# Mutating a minibinder against a HicB-like antitoxin

The target is a HicB-like antitoxin of toxin-antitoxin system domain-containing protein, possibly just one domain of it: MKITAVVKKGEKQYVALCPELDVVSQGYTVKEAVANLKEACELYLEDEDAEIPAATAVIKTLEIPFNYVKTACAVGA

The starting design is a 94-residue minibinder: SEERLEEMIKKAEELQEELGELLEEVKEKMKDPKEILKGIYAPIKGVFQAKEAAKAALAGGASPAEIVEMEKDLYVFEEIVYGFKDYVKEVLNQ

Predicted structure:
Amino acid sequence: MKITAVVKKGEKQYVALCPELDVVSQGYTVKEAVANLKEACELYLEDEDAEIPAATAVIKTLEIPFNYVKTACAVGA
Amino acid sequence: SEERLEEMIKKAEELQEELGELLEEVKEKMKDPKEILKGIYAPIKGVFQAKEAAKAALAGGASPAEIVEMEKDLYVFEEIVYGFKDYVKEVLNQ
């Protein structure tokens, strides 16, 4: 079974999440957070009542508008 | 209020630190860590979700009732985290 790991940096630790299984873990490095996530997912799947989504996660990168405010508000007054 | 949301975020960060230390201790020192690890991963998810909800509410606003519910959820996870810490401490001292 293949799962997706999405890693986000926190203040002192990385948080890793698996969107397919809705599982979260953490670690002091990216590698540790991912290893802990794999462990957490394996433990979750040991439960026969575990809900398993039919589809794998799709990862998309989006560009969104970002507005620099260095001139906009001062002119409008 | 904004101060309550900021306090919730800070508490969630403190609990994440406690959970990180707990994970390391259990994996390094417990003979059979499997069942306790199953229990620890639930509050890891809950604390992270509570932190993200508080950050979202800080940015976009939340009603007083929503803030109260978020605080209740976070305090439940705090109780769970410290309960696991006490249990692990007891087991390792035995």
């Amino acid at each position: 079974m293949k799962i997706t790991a999405v890693v986000k940096k926190g203040e002192k630790q990385y948080v890793a999440l698996c969107p397919e299984l809705d599982v979260v873990s953490q670690g002091y490095t990216v590698k540790e957070a991912v290893a802990n996530l794999k462990e957490a997912c394996e433990l979750y799947l040991e439960d026969e009542d575990a809900e398993i989504p039919a589809a794998t996660a799709v990862i998309k990168t989006l560009e969104i508008p970002f507005n620099y405010v260095k001139t906009a508000c001062a002119v409008g007054a | 209020s904004e101060e309550r949301l900021e306090e919730m975020i800070k508490k969630a960060e403190e609990l994440q630190e406690e959970l990180g230390e707990l994970l390391e201790e259990v994996k390094e020192k417990m003979k059979d860590p499997k069942e306790i690890l199953k229990g620890i991963y639930a509050p890891i998810k809950g604390v992270f979700q509570a932190k993200e909800a508080a950050k979202a509410a800080l940015a976009g606003g939340a009603s007083p009732a929503e803030i109260v519910e978020m605080e209740k959820d976070l305090y439940v996870f705090e109780e769970i985290v410290y309960g696991f810490k006490d249990y692990v401490k007891e087991v390792l001292n035995q």

The site spans the target's strand residues K8, V15, L17, D22 and V24 to Q26, loop residues E11 to Q13 and Y28, and a helical face carrying N36, E39, A40, L43 and E46. The binder meets it with helices 1 and 2.

All structures and outcomes here are predicted by computation, and none has been measured. Each mutant is made from, and compared with, the best design so far, called the incumbent. Below, residues belong to the binder unless identified as the target's.

## L23->V, K38->R, K55->E

L23 grazes target Q26 and N36, K38 lies against target L43 and forms a salt bridge with target E46, and K55 sits near the like-charged target K8. The mutant is computed to be unfavorable.

R38 keeps the salt bridge, but V23 makes little contact and E55 none that lasts. Y41 and K45 lose hydrogen bonds to the target backbone, suggesting that helix 2 sits less well.

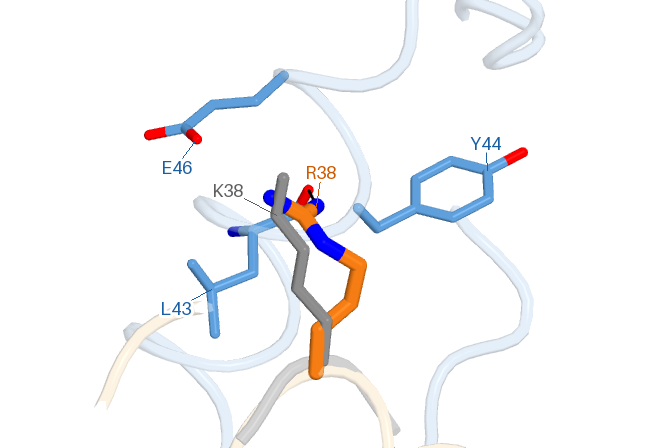
K38->R beside target L43, Y44 and E46, with the old side chain gray, the new one orange and target residues blue. Only one of the repeated predictions is pictured each time, with dashes for its possible hydrogen bonds; a bond that most other predictions lack is treated as absent in the text.

## E17->Q, L23->R, K27->E

E17 pairs with target K12, and L23 is peripheral. K27 hydrogen-bonds to target N36 and pairs with target E39. These mutations are expected to hurt badly.

No reliable complex emerges. A plausible cause is that E27 puts a negative charge beside target E39 while Q17 gives up a second salt bridge.

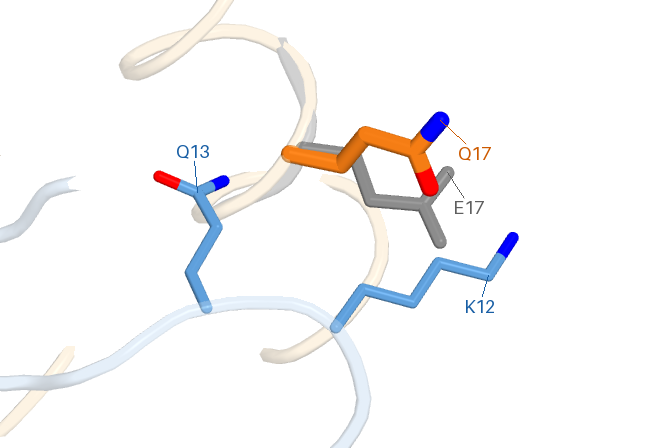
E17->Q near target K12 and Q13, overlaid on the incumbent's pose.

## E17->D, L19->S, E24->N

E17 has its salt bridge, L19 brushes target Q26, and E24 rests on target Y28 near the acidic target E32. The prediction is essentially unchanged.

D17 still reaches target K12, while S19 and N24 make only glancing contact. Preserving the charge pair may explain the tolerance.

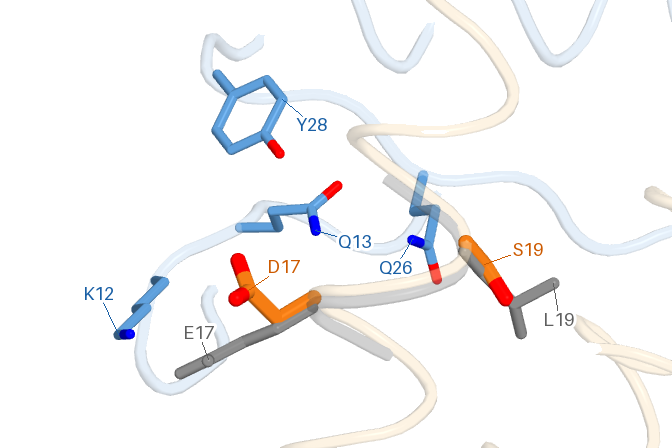
E17->D and L19->S with target K12, Q13, Q26 and Y28.

## L23->K, F48->Y, K51->A

F48 covers the hydrophobic target residues V15, L17 and V24. L23 lightly touches the site, as K51 does at target E11. Together, the changes are computed to be unfavorable.

Y48 covers the same patch, and A51 loses contact. K23 hydrogen-bonds to target N36 while K27 and Y41 lose their bonds to it, so the new lysine may be displacing useful partners.

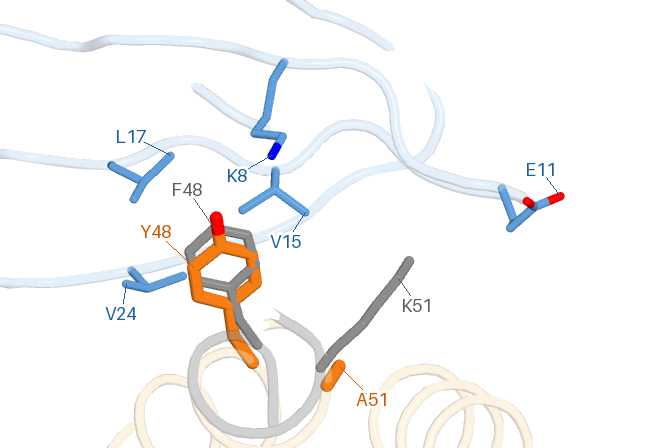
F48->Y and K51->A with target K8, E11, V15, L17 and V24.

## K38->Y, Y41->Q, K51->R

K38 pairs with target E46, and K51 is marginal. Y41 nestles against target S25, E39, A40 and L43, hydrogen-bonding to target E39 and the backbone of target N36. The result is computed to be strongly unfavorable.

The binder has no dependable placement. Glutamine cannot supply a ring's broad packing surface and Y38 cannot form a salt bridge, so both may contribute.

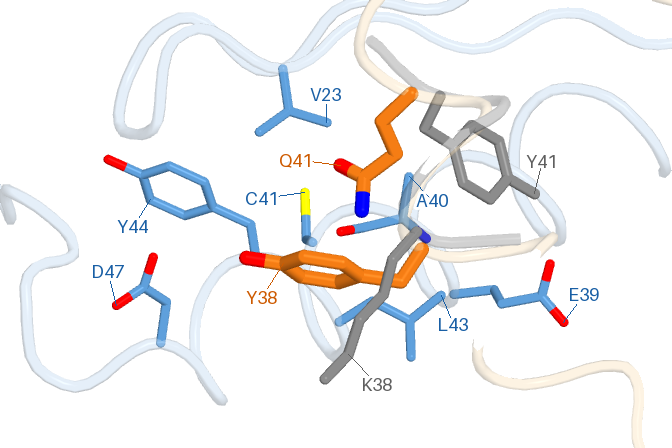
Y41->Q and K38->Y near target E39, A40, L43 and Y44, overlaid on the incumbent's pose.

## Q16->L, K34->E, Y41->K

Q16 makes backbone hydrogen bonds with target Q13 and Q26. K34 contacts target L43 and pairs with target E46, and Y41 sits against the target helix. This combination is expected to hurt severely.

The model cannot settle on a complex. Likely liabilities are the missing ring and repulsion between E34 and target E46.

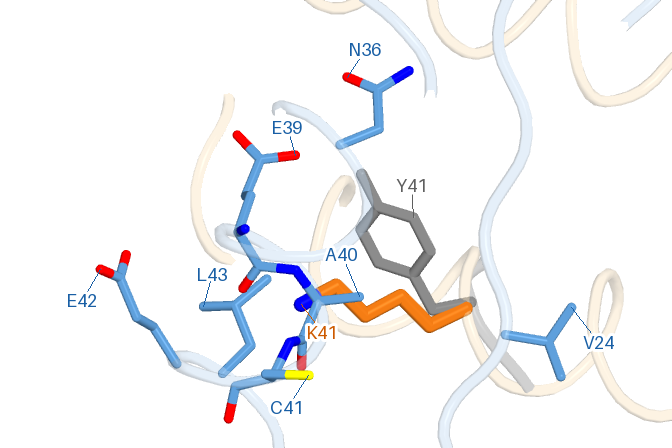
Y41->K near target N36, E39, A40 and L43, overlaid on the incumbent's pose.

## L19->Y, L23->T, I44->L

Both leucines skim the site, whereas I44 presses on the target strand from V24 to Q26. The mutant is computed to be much less favorable.

Its placement is uncertain, so no contacts explain the loss. Leucine branches differently from isoleucine and may fit the strand poorly, or the bulky Y19 may crowd target Q26.

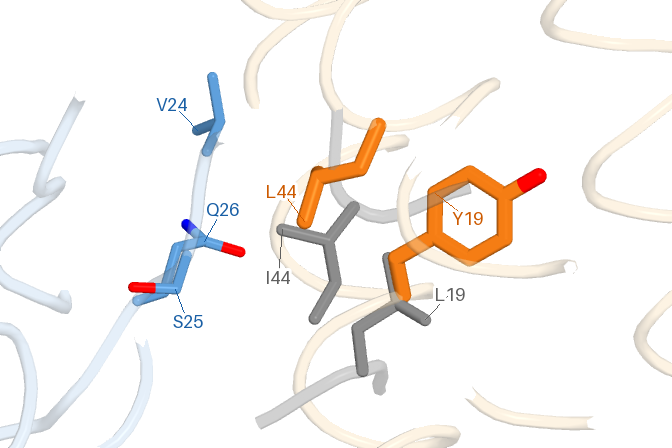
I44->L and L19->Y with target V24, S25 and Q26.

## E3->K, G20->S, F48->Y

E3 has no lasting target contact, G20 lies just within reach of target Q13, Q26 and Y28, and F48 covers the hydrophobic patch. The set is expected to help, and this mutant becomes the incumbent.

S20 hydrogen-bonds to target Q13 and Q26 and packs against target Y28. Y48 keeps the patch covered and K3 stays off the interface, while E24, Y41 and K45 each lose some packing. Serine filling the space left by glycine is the likeliest benefit, although no mutant tests it alone.

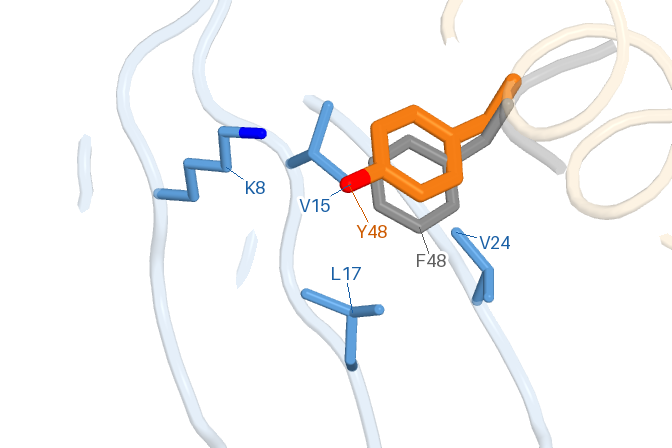
F48->Y with target K8, V15, L17 and V24.

## Q16->L, E17->D, V47->L

Q16 rests on target Q26 alongside its backbone bonds, E17 pairs with target K12, and V47 has no regular partner. The mutations are computed to be roughly neutral and are not carried forward.

L16 retains the contacts with target Q26, D17 adds a hydrogen bond to target Y28, and L47 stays clear. Y48 trades target L17 and V24 for target Q26, and K27 loses its hydrogen bond. Gains and losses may cancel.

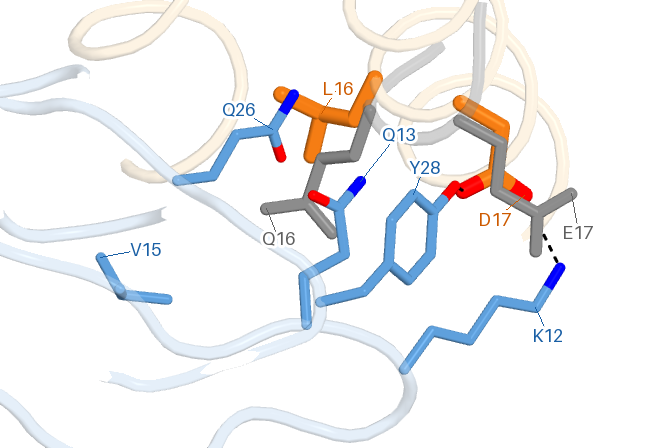
E17->D and Q16->L with target K12, Q13, V15, Q26 and Y28.

## E17->Q, S20->T, A59->D

E17 holds target K12, S20 bonds to the two target glutamines, and A59 is off the interface. No appreciable change is expected, and the incumbent stays.

T20 keeps both hydrogen bonds and adds packing on target Q13, while D59 finds no partner. Q17 loses the salt bridge, which suggests that this pair is dispensable here or that threonine compensates.

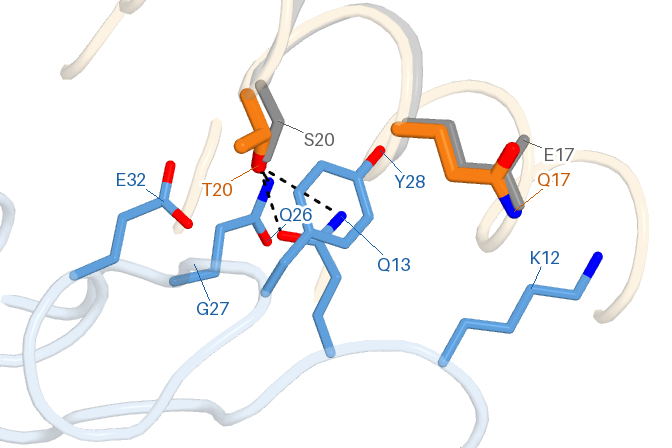
S20->T and E17->Q with target K12, Q13, Q26 and Y28.

## K38->G, Y41->S, L58->S

K38 and Y41 both contact the target helix, while L58 makes no persistent target contact. The computed effect is highly unfavorable.

No convincing arrangement is found. Two large interface side chains disappear at once, and glycine may also loosen helix 2.

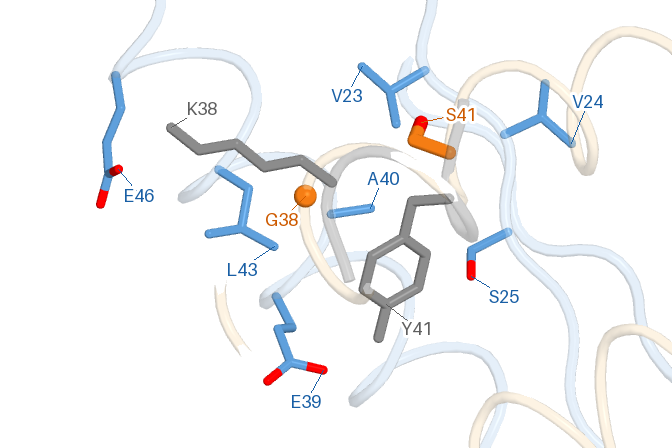
Y41->S and K38->G near target E39, A40, L43 and E46, overlaid on the incumbent's pose.

## E2->M, K27->E, I44->K

E2 is off the interface, K27 engages target N36 and E39, and I44 lies on the target strand. The trio is expected to hurt greatly.

The complex is unresolved. E27 would again face a like charge, and K44 would put a charge into a snug packing site. Either could be responsible.

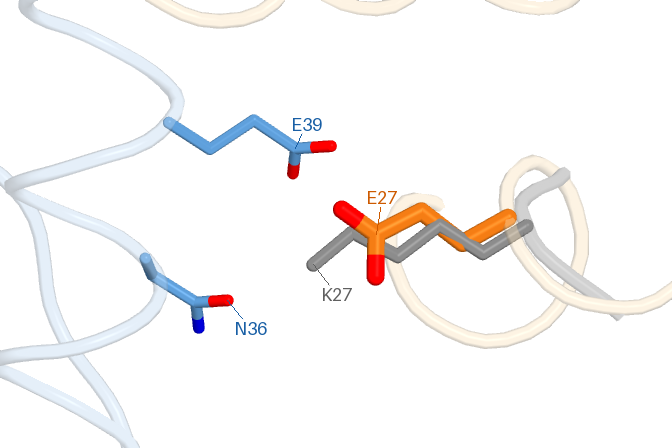
K27->E near target N36 and E39, overlaid on the incumbent's pose.

## L37->M, Y41->S, K55->E

L37 brushes target E39 and L43, Y41 packs and bonds along the target helix, and K55 now pairs with target E11. This mutant is computed to be unfavorable.

M37 remains marginal, S41 only grazes target V24 and A40, and both K38 and position 55 lose their salt bridges. The missing ring probably matters. Still, a complex is modelled, so S41 alone seems insufficient to explain the larger loss seen alongside G38 and S58.

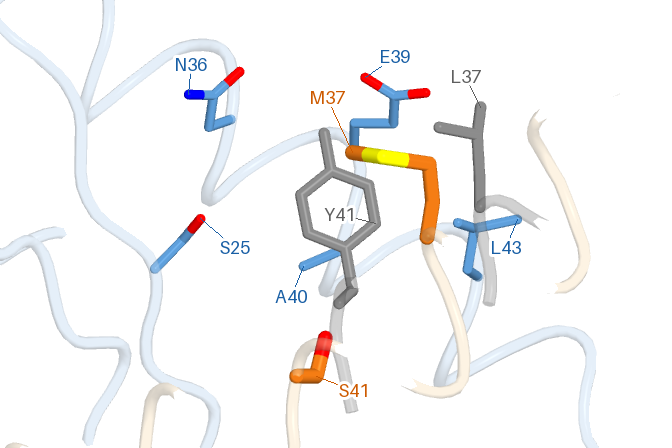
Y41->S and L37->M with target S25, N36, E39, A40 and L43.

## E17->S, Y41->F, K55->V

E17 and K55 pair with target K12 and E11 respectively, and Y41 bonds to target N36 and E39. The substitutions are expected to hurt.

F41 packs on target A40 and L43 but lacks the hydroxyl and both hydrogen bonds. That suggests tyrosine offers more than bulk, although S17 and V55 also forfeit their salt bridges.

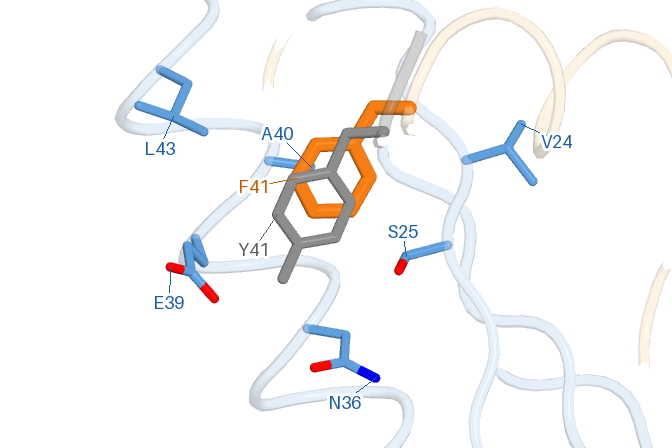
Y41->F with target V24, S25, N36, E39, A40 and L43.

## E17->D, E24->R, E52->D

E17 pairs with target K12, E24 no longer has a steady contact, and E52 just reaches target K8. The outcome is computed to be favorable, making this the new incumbent.

D17 keeps the salt bridge and hydrogen-bonds to target Q13 and Y28, while R24 and D52 have no stable partners. The shorter acid may suit this loop, but both earlier D17 mutants were neutral, so it cannot take sole credit. R24 might contribute by removing negative charge near target E32.

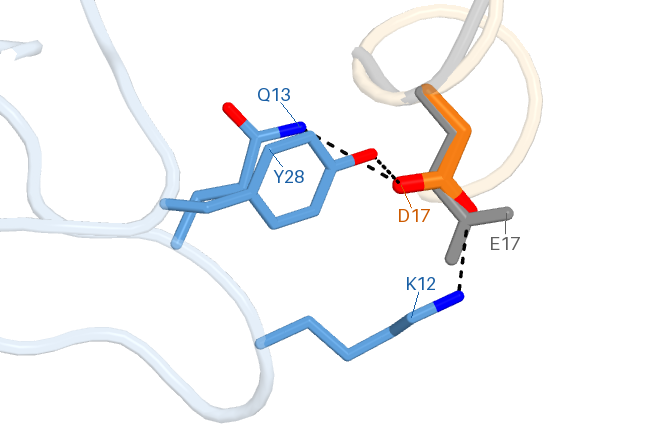
E17->D with target K12, Q13 and Y28.

## L23->N, K27->F, K34->L

L23 skims target N36, while K27 and K34 pair with target E39 and E46 respectively. The mutant is computed to be markedly unfavorable.

No trustworthy complex forms in the model. Hydrophobic replacements leave two target acids without these lysine partners, a likely cause.

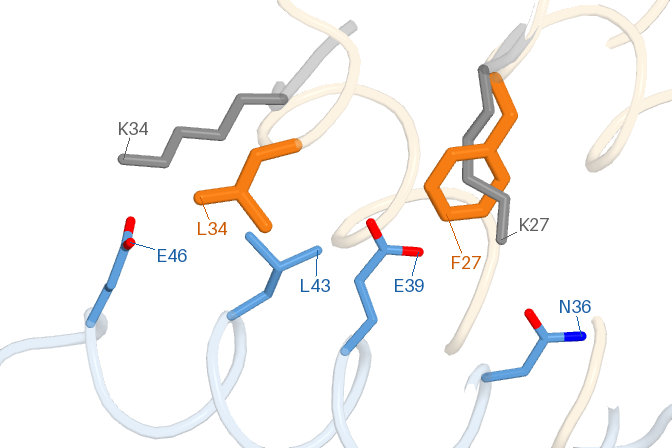
K27->F and K34->L near target N36, E39, L43 and E46, overlaid on the incumbent's pose.

## The final design

The best design carries E3->K, E17->D, G20->S, E24->R, F48->Y and E52->D: SEKRLEEMIKKAEELQDELSELLREVKEKMKDPKEILKGIYAPIKGVYQAKDAAKAALAGGASPAEIVEMEKDLYVFEEIVYGFKDYVKEVLNQ

It is computed to be far more favorable than the start, with a confidently predicted interface.

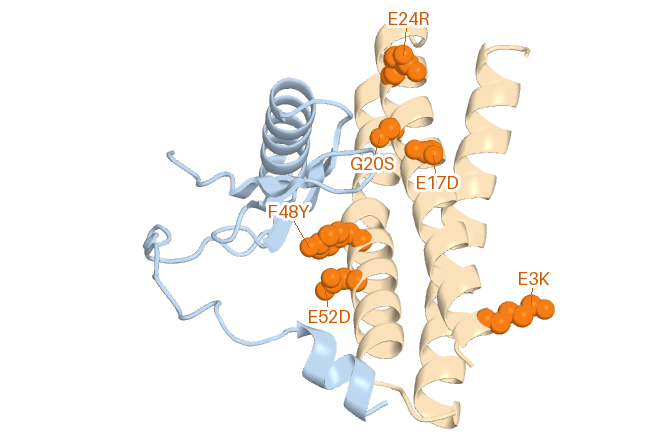
The final complex, with the target pale blue, the binder pale orange and the changed side chains as orange spheres.

## What this target wants

Because mutations always came in threes, these preferences are inferences. On helix 2, the predictions favor tyrosine at 41, packing on the target helix and bonding to target N36 and E39, and isoleucine at 44 against the target strand. Position 48 suits an aromatic ring over target V15 and V24, and the final tyrosine also bonds to target K8.

Around this core, they favor lysines at 27, 34, 38 and 45, pairing with target E39, E46 and D22. Facing the target's loops, they favor backbone bonding at 16, aspartate at 17 beside target K12, and a small hydroxyl side chain, serine or threonine, at 20.

The predictions argue against replacing Y41 or I44, placing acidic or hydrophobic residues at 27 or 34, and putting long basic side chains at 23, where they may compete for target N36.